# Supplementary Note: Stepwise Substitution of a Nanobody Against a Dehydratase Large Subunit-like Protein

The target was the phosphomevalonate dehydratase large subunit-like domain-containing protein from *Clostridium symbiosum*; the chain used may be one domain of it. Every structure and every binding outcome below was computed, and none was measured in an assay.

Target sequence: MITDKDLQDTRERLCNEPGTIDFAMFGCPHITIRQVGIIAKVCEGRKFKVDTWLLTSSLTRELADRMGYLSIIQRAGGHIIADTCIDVPPCWKPYYGSVGVTDSPKCAYYNEIRGIKFLIRPLEEAVEAAISGKVVK

The binder was a nanobody of 115 residues, numbered sequentially along the chain rather than by an antibody scheme.

Starting binder sequence: QVQLVESGGGLVQAGGSLRLSCAASGFTFSNAIWAWYRQAPGKEREWVAAIMRKRAKIKYADSVKGRFTISRDNAKNTVYLQMNSLKPEDTAVYYCYVLSDGEYWGQGTQVTVSA

Computed backbone of the complex, before any changes:
Amino acid sequence: MITDKDLQDTRERLCNEPGTIDFAMFGCPHITIRQVGIIAKVCEGRKFKVDTWLLTSSLTRELADRMGYLSIIQRAGGHIIADTCIDVPPCWKPYYGSVGVTDSPKCAYYNEIRGIKFLIRPLEEAVEAAISGKVVK
Amino acid sequence: QVQLVESGGGLVQAGGSLRLSCAASGFTFSNAIWAWYRQAPGKEREWVAAIMRKRAKIKYADSVKGRFTISRDNAKNTVYLQMNSLKPEDTAVYYCYVLSDGEYWGQGTQVTVSA
């Protein structure tokens, strides 16, 4: 039921708003091994200031482990979790009412009615926000 | 093998107190989110309280705010739920939950509050 217009409207609303964030989420839909690699590259040798969640399939998580991305992300304080999504209650209810950052307009759109406000930035900028604890611009 | 073991449940009269504990083994959850959920007979499992990163953010469901206190001891890999001023509607199986590199649930511990 999400249209291209719904995604664009969500993107326009949330792509320009700066602010402090409580967590970061990269998923919904599940991210690819290429996206995991980008996140690992940006965060390598650094520390996430906020809870940082990568949502993938089991296969992608296993591949990330074999490629060394999982350990890089774990050392930065992030998590790769397989086969779940932020909009699947009850496992994500503690984040209701929080402010997050994501690169996914779909993630932001689906979770707005659950009281989660996702600020939207391109992938690398969202990862930088997870490291600094805030979205700038 | 990751295990979450709850303890501290039991029978208590209304107005009483109980302290639940949940100890983790198999790895360290210092960056994890710890939460308590509960399920009364015939109802869906509901969230009760969460502690997100040490000294970061603690959240409670409205029905327990002011009566329940969640805390965490990272050195012992243990989370606690102090339940005061208990009411019969708090009767439920209480589950420890951890979100880290996966989802982990405890087996549950029964809390029964009599009038």
């Amino acid at each position: 039921m999400i249209t291209d217009k719904d995604l664009q409207d969500t993107r326009e609303r949330l792509c320009n708003e700066p602010g402090t964030i409580d967590f970061a989420m990269f998923g919904c839909p599940h991210i690819t091994i290429r996206q995991v690699g980008i996140i690992a590259k940006v965060c390598e040798g650094r520390k996430f200031k906020v809870d940082t969640w990568l949502l993938t399939s089991s296969l992608t998580r296993e591949l990330a482990d074999r490629m060394g991305y999982l350990s890089i992300i774990q050392r930065a304080g992030g998590h790769i979790i397989a086969d779940t999504c932020i909009d699947v209650p009850p496992c994500w209810k503690p984040y209701y009412g929080s402010v997050g950052v994501t690169d996914s307009p779909k993630c932001a759109y689906y979770n707005e009615i659950r009281g989660i406000k996702f600020l939207i930035r391109p992938l690398e900028e969202a990862v930088e926000a997870a490291i600094s604890g805030k979205v700038v611009k | 093998q990751v295990q979450l073991v709850e303890s501290g449940g039991g029978l208590v009269q209304a107005g009483g107190s109980l302290r639940l504990s949940c100890a983790a083994s198999g790895f360290t959850f210092s960056n994890a989110i710890w939460a308590w959920y509960r399920q009364a007979p015939g109802k869906e499992r509901e969230w009760v309280a969460a502690i997100m990163r040490k000294r970061a953010k603690i959240k409670y469901a409205d029905s327990v705010k002011g009566r329940f206190t969640i805390s965490r001891d990272n050195a012992k890999n243990t989370v606690y739920l102090q339940m005061n001023s208990l009411k019969p509607e708090d009767t439920a199986v209480y589950y420890c939950y951890v979100l880290s590199d996966g989802e982990y649930w405890g087996q549950g511990t029964q809390v029964t509050v009599s009038a």

In the starting model, all three CDRs and part of the framework met the target. From CDR1, binder Ile33 lay against target Trp53 and Tyr95, while the backbone of binder Asn31 hydrogen-bonded to target His79. The framework residues Tyr37 and Trp47 reached target Pro90 and Lys93, respectively. In CDR2, binder Ala50 and Met52 covered target Pro94, binder Lys57 formed a salt bridge with target Asp22, and binder Lys59 hydrogen-bonded to target Ser98 and to the backbone of target Tyr96. In CDR3, binder Leu99 filled a nonpolar patch made by target Trp53, Ile81 and Trp92, flanked by binder Tyr97 and Glu103, both against target Cys91. The backbone of binder Ser100 also hydrogen-bonded to target His79.

Each mutant was compared with the reference, meaning the best-ranked design up to that point. Substitutions were carried forward only when a mutant became the new reference.

## 1. Lys59Tyr

The binder was changed by Lys59Tyr, and the predicted consequence for binding was impairment. Lys59, in CDR2, had hydrogen-bonded through its side chain to target Ser98 and to the backbone of target Tyr96. The model gave no dependable placement for Tyr59, so its new contacts are unknown. A long, charged lysine chain probably suited this polar stretch better than a bulky aromatic ring. The starting design remained the reference.

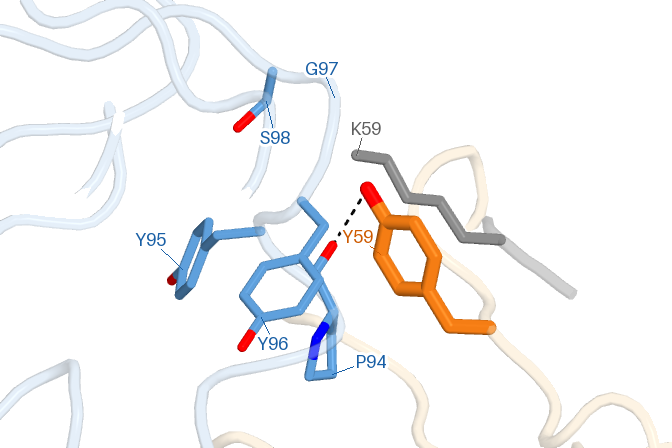
Close-up of Lys59Tyr, with the old side chain in gray, the new one in orange and target residues Pro94, Tyr95, Tyr96, Gly97 and Ser98 in blue. Throughout, dashed lines are the polar contacts of just the one model drawn; the text counts only contacts that most of the models share.

## 2. Tyr97Trp

Regarding the target, the Tyr97Trp mutant was predicted to be a worse binder than the reference. Tyr97 sits in CDR3, where its ring rested on target Cys91. Tryptophan kept the aromatic character but added bulk, and the model could not place it reliably. The extra size may have been poorly accommodated beside Cys91. The reference was unchanged.

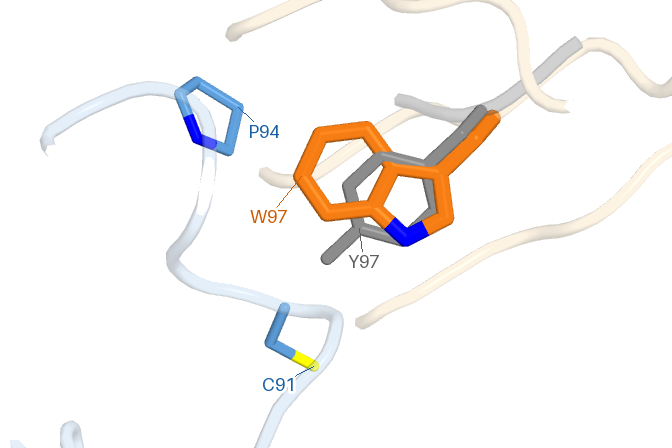
Close-up of Tyr97Trp near target residues Cys91 and Pro94.

## 3. Tyr97Asp + Glu103Asp

Taken together, Tyr97Asp + Glu103Asp appeared, in the prediction, to disfavor binding. Both CDR3 residues had touched target Cys91, Tyr97 through its ring and Glu103 through a longer acidic chain. Neither new aspartate received a trustworthy position. At position 97, a small charged group replaced an aromatic one, which probably gave up nonpolar contact. Glu103Asp kept the charge and shortened the chain, but its separate effect cannot be extracted from the pair. The reference was retained.

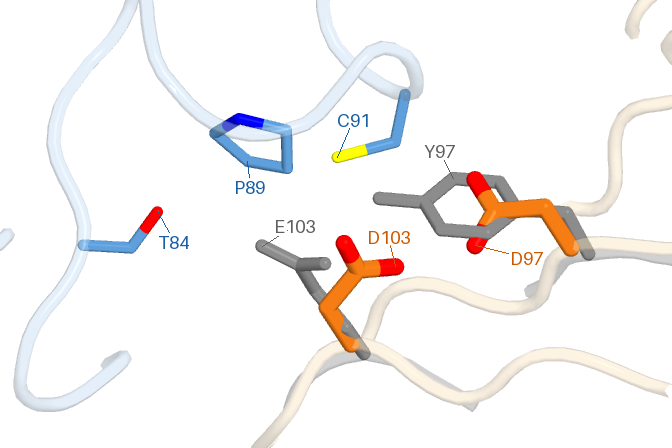
Close-up of Glu103Asp and Tyr97Asp near target residues Thr84, Pro89 and Cys91.

## 4. Ile33Phe + Leu99Phe

Our model suggested that Ile33Phe + Leu99Phe hindered recognition of the target. Ile33 in CDR1 had lain against target Trp53 and Tyr95, and Leu99 in CDR3 against target Trp53, Ile81 and Trp92. Both substitutions stayed nonpolar but exchanged branched aliphatic chains for larger flat rings, and the resulting pose was uncertain. Two added rings may have overfilled the shared region around Trp53, though the pair does not show which one mattered more. The starting design was still the reference.

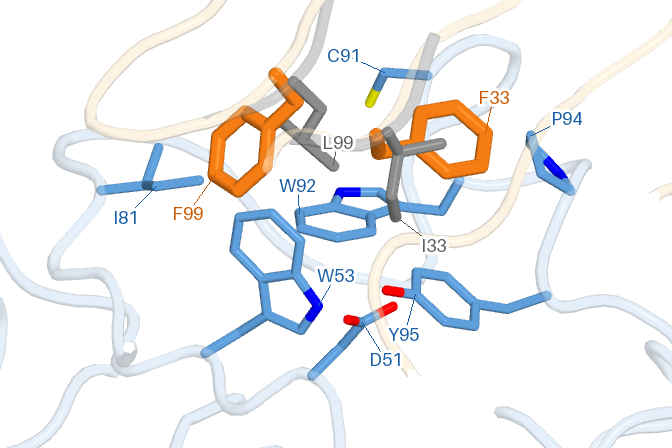
Close-up of Leu99Phe and Ile33Phe, with the mutant laid onto the earlier design's pose, near target residues Asp51, Trp53, Ile81, Cys91, Trp92, Pro94 and Tyr95.

## 5. Ser100Gly

Ser100Gly versus the reference, in predicted binding: a tie. Ser100, in CDR3, had met target His79 through a hydrogen bond from its backbone, and its side chain had no listed role. Glycine removes that side chain but still has a backbone, which may be why little changed. Whether the hydrogen bond persisted is unclear, because the mutant's local pose was not reliable. Without a gain, the substitution was not carried forward.

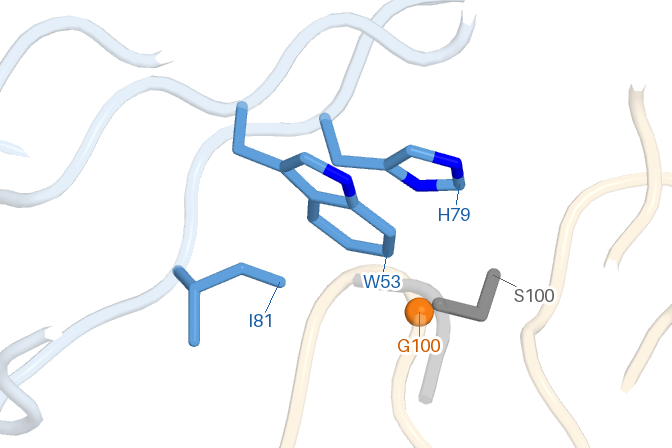
Close-up of Ser100Gly near target residues Trp53, His79 and Ile81.

## 6. Leu99Gln + Ser100Tyr

The binder was changed by Leu99Gln + Ser100Tyr, with impairment of binding as the predicted result. Leu99 had occupied the nonpolar patch of target Trp53, Ile81 and Trp92, next to the backbone contact of Ser100 with target His79. The new side chains could not be positioned with confidence. Placing a polar glutamine against a nonpolar patch is a likely cost, but the large tyrosine at position 100 may also have contributed. The reference did not change.

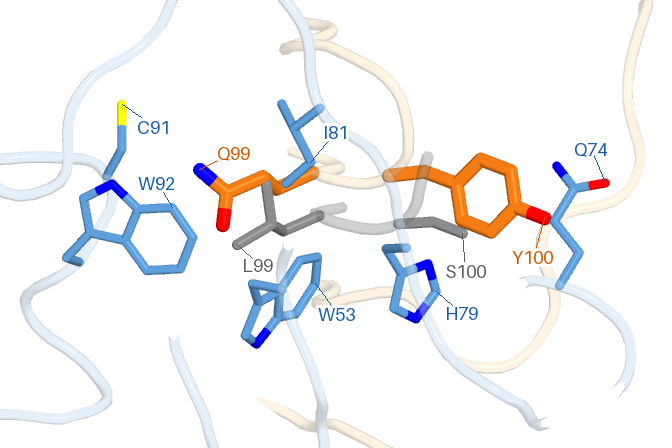
Close-up of Leu99Gln and Ser100Tyr near target residues Trp53, Gln74, His79, Ile81, Cys91 and Trp92.

## 7. Ile33Tyr + Glu103His

Regarding the target, the Ile33Tyr + Glu103His mutant was predicted to be a better binder than the reference. Tyr33 kept the contacts of Ile33 with target Trp53 and Tyr95, added target Pro94, and hydrogen-bonded to the backbone of target Cys91. His103 still touched Cys91 and gained a hydrogen bond to target Thr84. Elsewhere, binder Arg53 gained a hydrogen bond to the backbone of target Phe48. The added polar contacts may account for the improvement, but the two substitutions were not separated. Both were carried forward in the new reference.

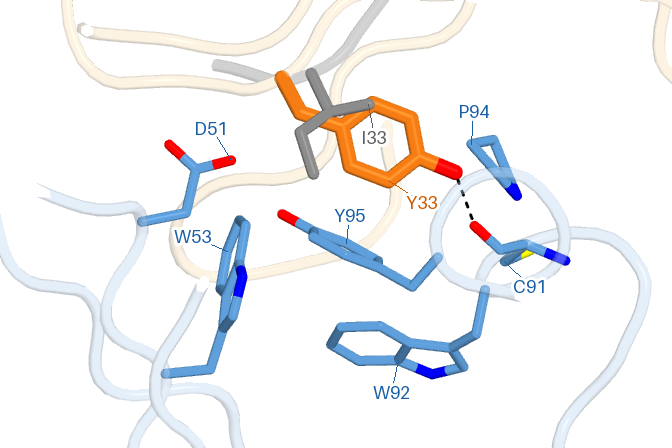
Close-up of Ile33Tyr near target residues Asp51, Trp53, Cys91, Trp92, Pro94 and Tyr95.

## 8. Lys59Val + Leu99Ile

Taken together, Lys59Val + Leu99Ile appeared, by prediction, to disfavor binding strongly. In this reference, Lys59 hydrogen-bonded to target Ser98 and to the backbones of target Pro94 and Tyr96, while Leu99 still filled the patch of Trp53, Ile81 and Trp92. The mutant's pose was unreliable at both positions. Valine cannot form side-chain hydrogen bonds, so the loss of Lys59 is a plausible cause. Leu99Ile is a subtler change of shape, and its share is unknown. The reference stood.

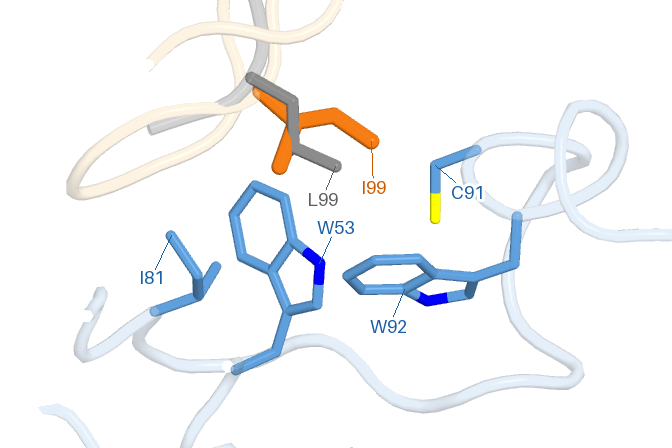
Close-up of Leu99Ile near target residues Trp53, Ile81, Cys91 and Trp92.

## 9. Asp101Ala + His103Gly

Our model suggested that Asp101Ala + His103Gly strongly hindered recognition of the target. In the reference, binder Asp101 formed a salt bridge with target Arg61, and binder His103 hydrogen-bonded to target Thr84 while touching target Cys91. Neither alanine nor glycine has a side chain able to replace those interactions, which probably explains the large predicted loss. The pair does not divide the blame, and the new local pose was uncertain. The reference was kept.

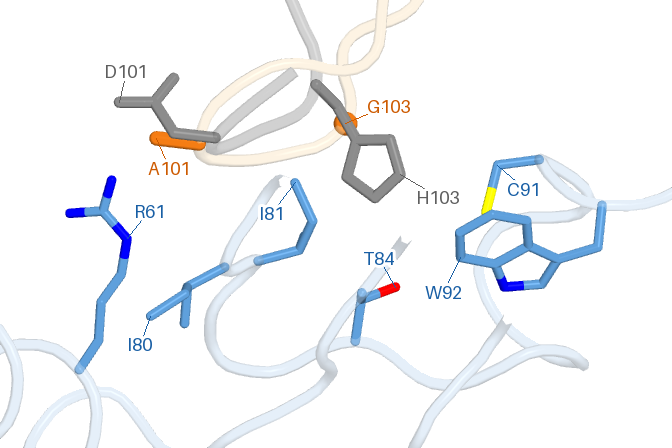
Close-up of Asp101Ala and His103Gly near target residues Arg61, Ile80, Ile81, Thr84, Cys91 and Trp92.

## 10. Arg53Pro + Lys54Thr

Arg53Pro + Lys54Thr versus the reference, in predicted binding: a large advantage to the mutant. In CDR2, Arg53 had hydrogen-bonded to the backbones of target Phe48 and Val50, and Lys54 had lain against target Lys49. Pro53 instead touched target Asp51 and Trp53. Thr54 contacted Val50 and Asp51, hydrogen-bonding to Asp51 through both its side chain and its backbone. Binder Asn31 and Arg55 also gained hydrogen bonds to the backbones of target Gly77 and Lys49, respectively.

There were losses too: the contact of binder Tyr33 with target Tyr95, and the salt bridge of binder Lys57 with target Asp22. Removing a lysine from beside the target's own Lys49 may have relieved charge repulsion, but credit cannot be split between the two substitutions. Both entered the new reference.

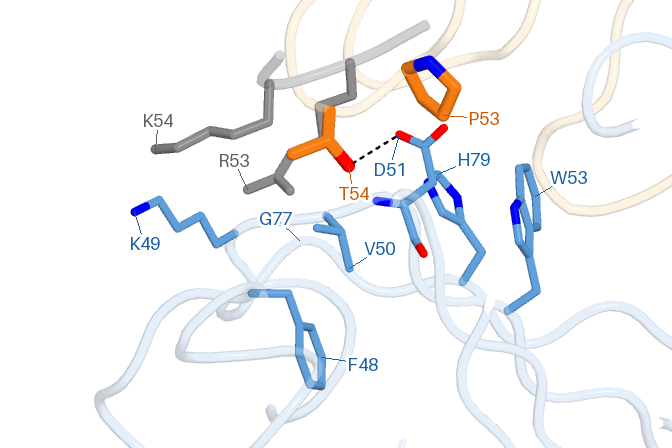
Close-up of Arg53Pro and Lys54Thr near target residues Phe48, Lys49, Val50, Asp51, Trp53, Gly77 and His79.

## 11. Tyr33Leu

The binder was changed by Tyr33Leu, and strong enhancement of binding was predicted to follow. Tyr33 had touched target Trp53 and Pro94. Leu33 gave up Trp53 but rested on Pro94 and Tyr95. Binder His103 gained contact with target Ile81, whereas binder Pro53 lost target Trp53. A compact aliphatic side chain may fit this nonpolar site better than an aromatic ring. Leu33 was carried forward, joining Pro53, Thr54 and His103 in the new reference.

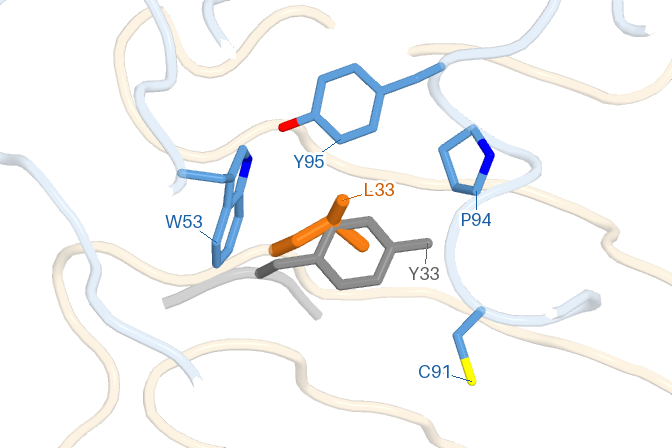
Close-up of Tyr33Leu near target residues Trp53, Cys91, Pro94 and Tyr95.

## 12. Gly102Arg

Regarding the target, the Gly102Arg mutant was predicted to be as good a binder as the reference. Gly102, in CDR3, only grazed target Ile81, and Arg102 did no more despite its length and charge. The contact of neighboring His103 with Ile81 disappeared, without a clear predicted penalty. A position with so little contact probably has little influence. The substitution was not adopted.

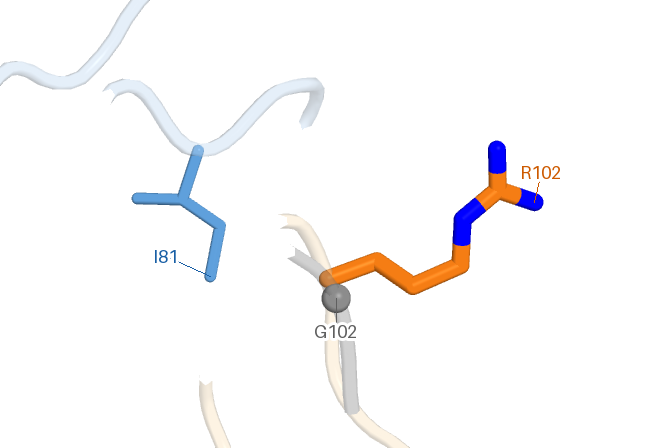
Close-up of Gly102Arg near target residue Ile81.

## 13. Arg55Gly + Leu99Met

Taken together, Arg55Gly + Leu99Met appeared to be binding-neutral in the prediction. Arg55, in CDR2, had made only marginal contact with target Ile21, Lys49, Val50 and Asp51, and Gly55 made no lasting contact at all. Met99 preserved all three contacts of Leu99, with target Trp53, Ile81 and Trp92. Methionine is also nonpolar and flexible, which probably allowed it to fill the same patch. The reference was unchanged.

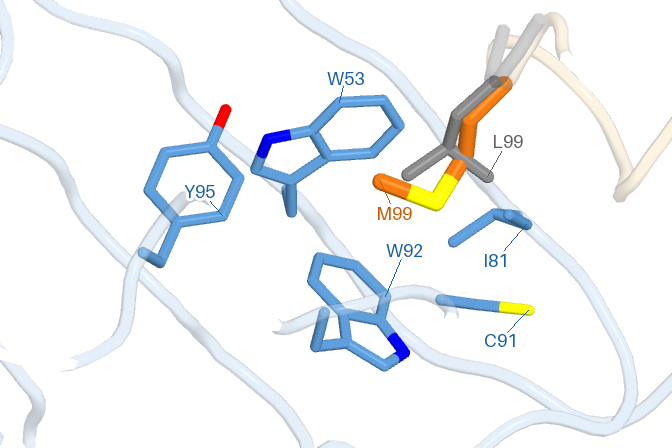
Close-up of Leu99Met near target residues Trp53, Ile81, Cys91, Trp92 and Tyr95.

## 14. Leu33Phe + Asp101Phe

Our model suggested that Leu33Phe + Asp101Phe strongly hindered recognition of the target. Phe33 kept target Pro94, lost Tyr95 and regained Trp53. Phe101 lay against target Arg61, which Asp101 had only approached in this reference. Binder Pro53 regained Trp53, while binder His103 lost Ile81. Contact was therefore exchanged more than lost, and the tally alone does not explain so large a decline. One possible factor is the removal of a negative charge near Arg61. The reference was kept.

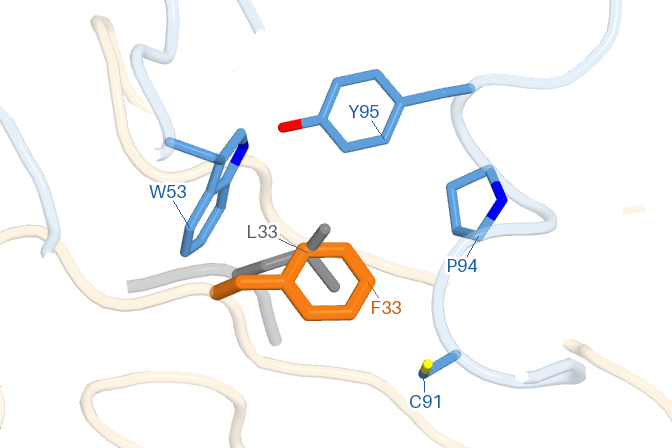
Close-up of Leu33Phe near target residues Trp53, Cys91, Pro94 and Tyr95.

## 15. Thr54Asp

Thr54Asp versus the reference, in predicted binding: advantage to the reference. Thr54 had touched target Lys49, Val50 and Asp51 and hydrogen-bonded to Asp51 through side chain and backbone. Asp54 kept only the backbone hydrogen bond and brought a second negative charge close to Asp51. Repulsion between the two acids is the likely reason for the loss. Binder His103 also lost target Ile81. Thr54 stayed in the reference.

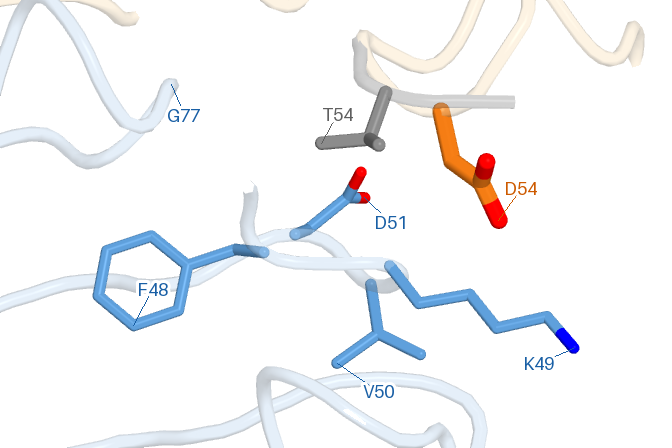
Close-up of Thr54Asp near target residues Phe48, Lys49, Val50, Asp51 and Gly77.

## 16. Arg55Gln

The binder was changed by Arg55Gln, with no net effect on binding predicted. Gln55 formed a hydrogen bond to the backbone of target Lys49, where Arg55 had made only slight contact, and binder Lys59 gained one to target Ser98. These additions brought no predicted benefit, and the contacts do not show why. The reference was retained.

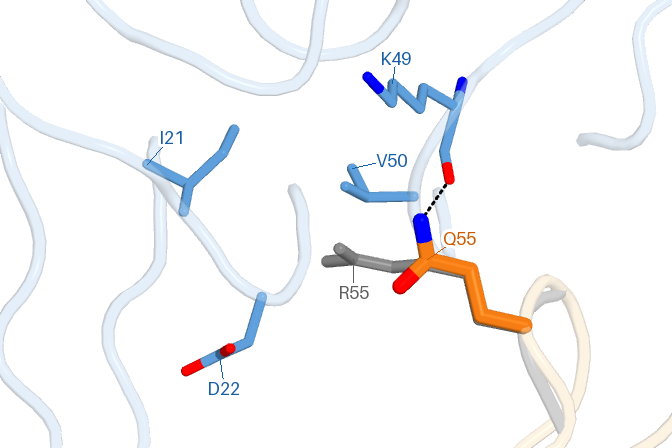
Close-up of Arg55Gln near target residues Ile21, Asp22, Lys49 and Val50.

## 17. Ala50Tyr + Thr54Trp

Regarding the target, the Ala50Tyr + Thr54Trp mutant was predicted to be a much worse binder than the reference. Tyr50 still rested on target Pro94, as Ala50 had. Trp54, however, merely skimmed target Phe48 and Asp51, and the hydrogen bonds of Thr54 to Asp51 were gone. Other losses were the hydrogen bond of binder Tyr37 to the backbone of target Cys91, the contact of binder Met52 with target Pro94, and that of binder Pro53 with target Asp51. Binder Lys59 gained a hydrogen bond to the backbone of target Tyr96. Two bulky rings probably disturbed the close fit of CDR2, though their effects were not separated. The reference stood.

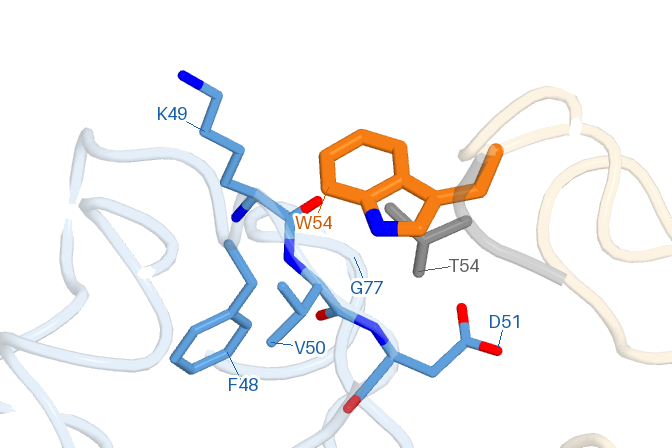
Close-up of Thr54Trp near target residues Phe48, Lys49, Val50, Asp51 and Gly77.

## The final design

The best-ranked design was the mutant from section 11. It differed from the starting binder by Ile33Leu, Arg53Pro, Lys54Thr and Glu103His, and was predicted to bind far better, with a confidently modelled interface.

Final binder sequence: QVQLVESGGGLVQAGGSLRLSCAASGFTFSNALWAWYRQAPGKEREWVAAIMPTRAKIKYADSVKGRFTISRDNAKNTVYLQMNSLKPEDTAVYYCYVLSDGHYWGQGTQVTVSA

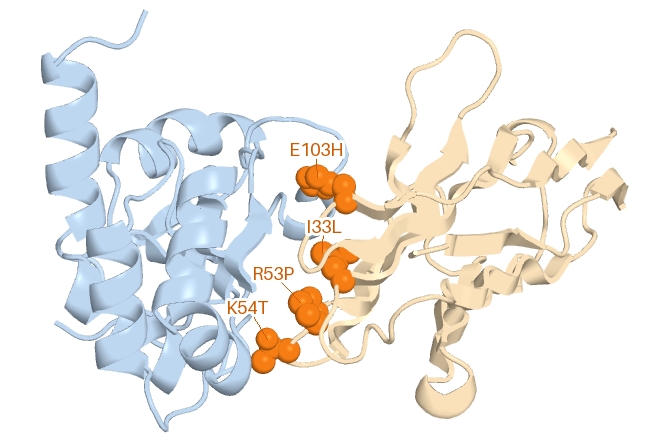
The whole final complex, with the target in pale blue, the binder in pale orange and the side chains that differ from the start shown as orange spheres.

## What this target wants from a binder

The predictions favored a nonpolar CDR3 anchor at binder position 99, set against target Trp53, Ile81 and Trp92. Leucine served throughout, and methionine was tolerated alongside Arg55Gly. Phenylalanine, glutamine and isoleucine appeared only in losing pairs, so the case against each is suggestive. Nearby, tyrosine was favored at position 97 over tryptophan, and aspartate there also lost, though in a pair.

At position 33, facing target Pro94 and Tyr95, leucine was clearly favored over tyrosine. Phenylalanine lost twice, each time with a partner substitution.

Near target Asp51, the predictions favored a small, uncharged, hydrogen-bonding residue at position 54. Threonine arrived together with Pro53, so its own gain is unproven, but aspartate alone was worse, and tryptophan was much worse in a pair. A second acid beside Asp51 is best avoided.

Lysine was favored at position 59, where it can reach the backbone around target Pro94 and Tyr96, and Ser98. Tyrosine alone was worse, and valine lost in a pair. Histidine at position 103, near target Thr84 and Cys91, and aspartate at position 101, near target Arg61, also seem worth keeping, although both were tested only in combinations.

Positions 55 and 102 had little predicted influence, as did the side chain of Ser100 when trimmed to glycine. They offer room for change, but not an evident route to stronger predicted binding.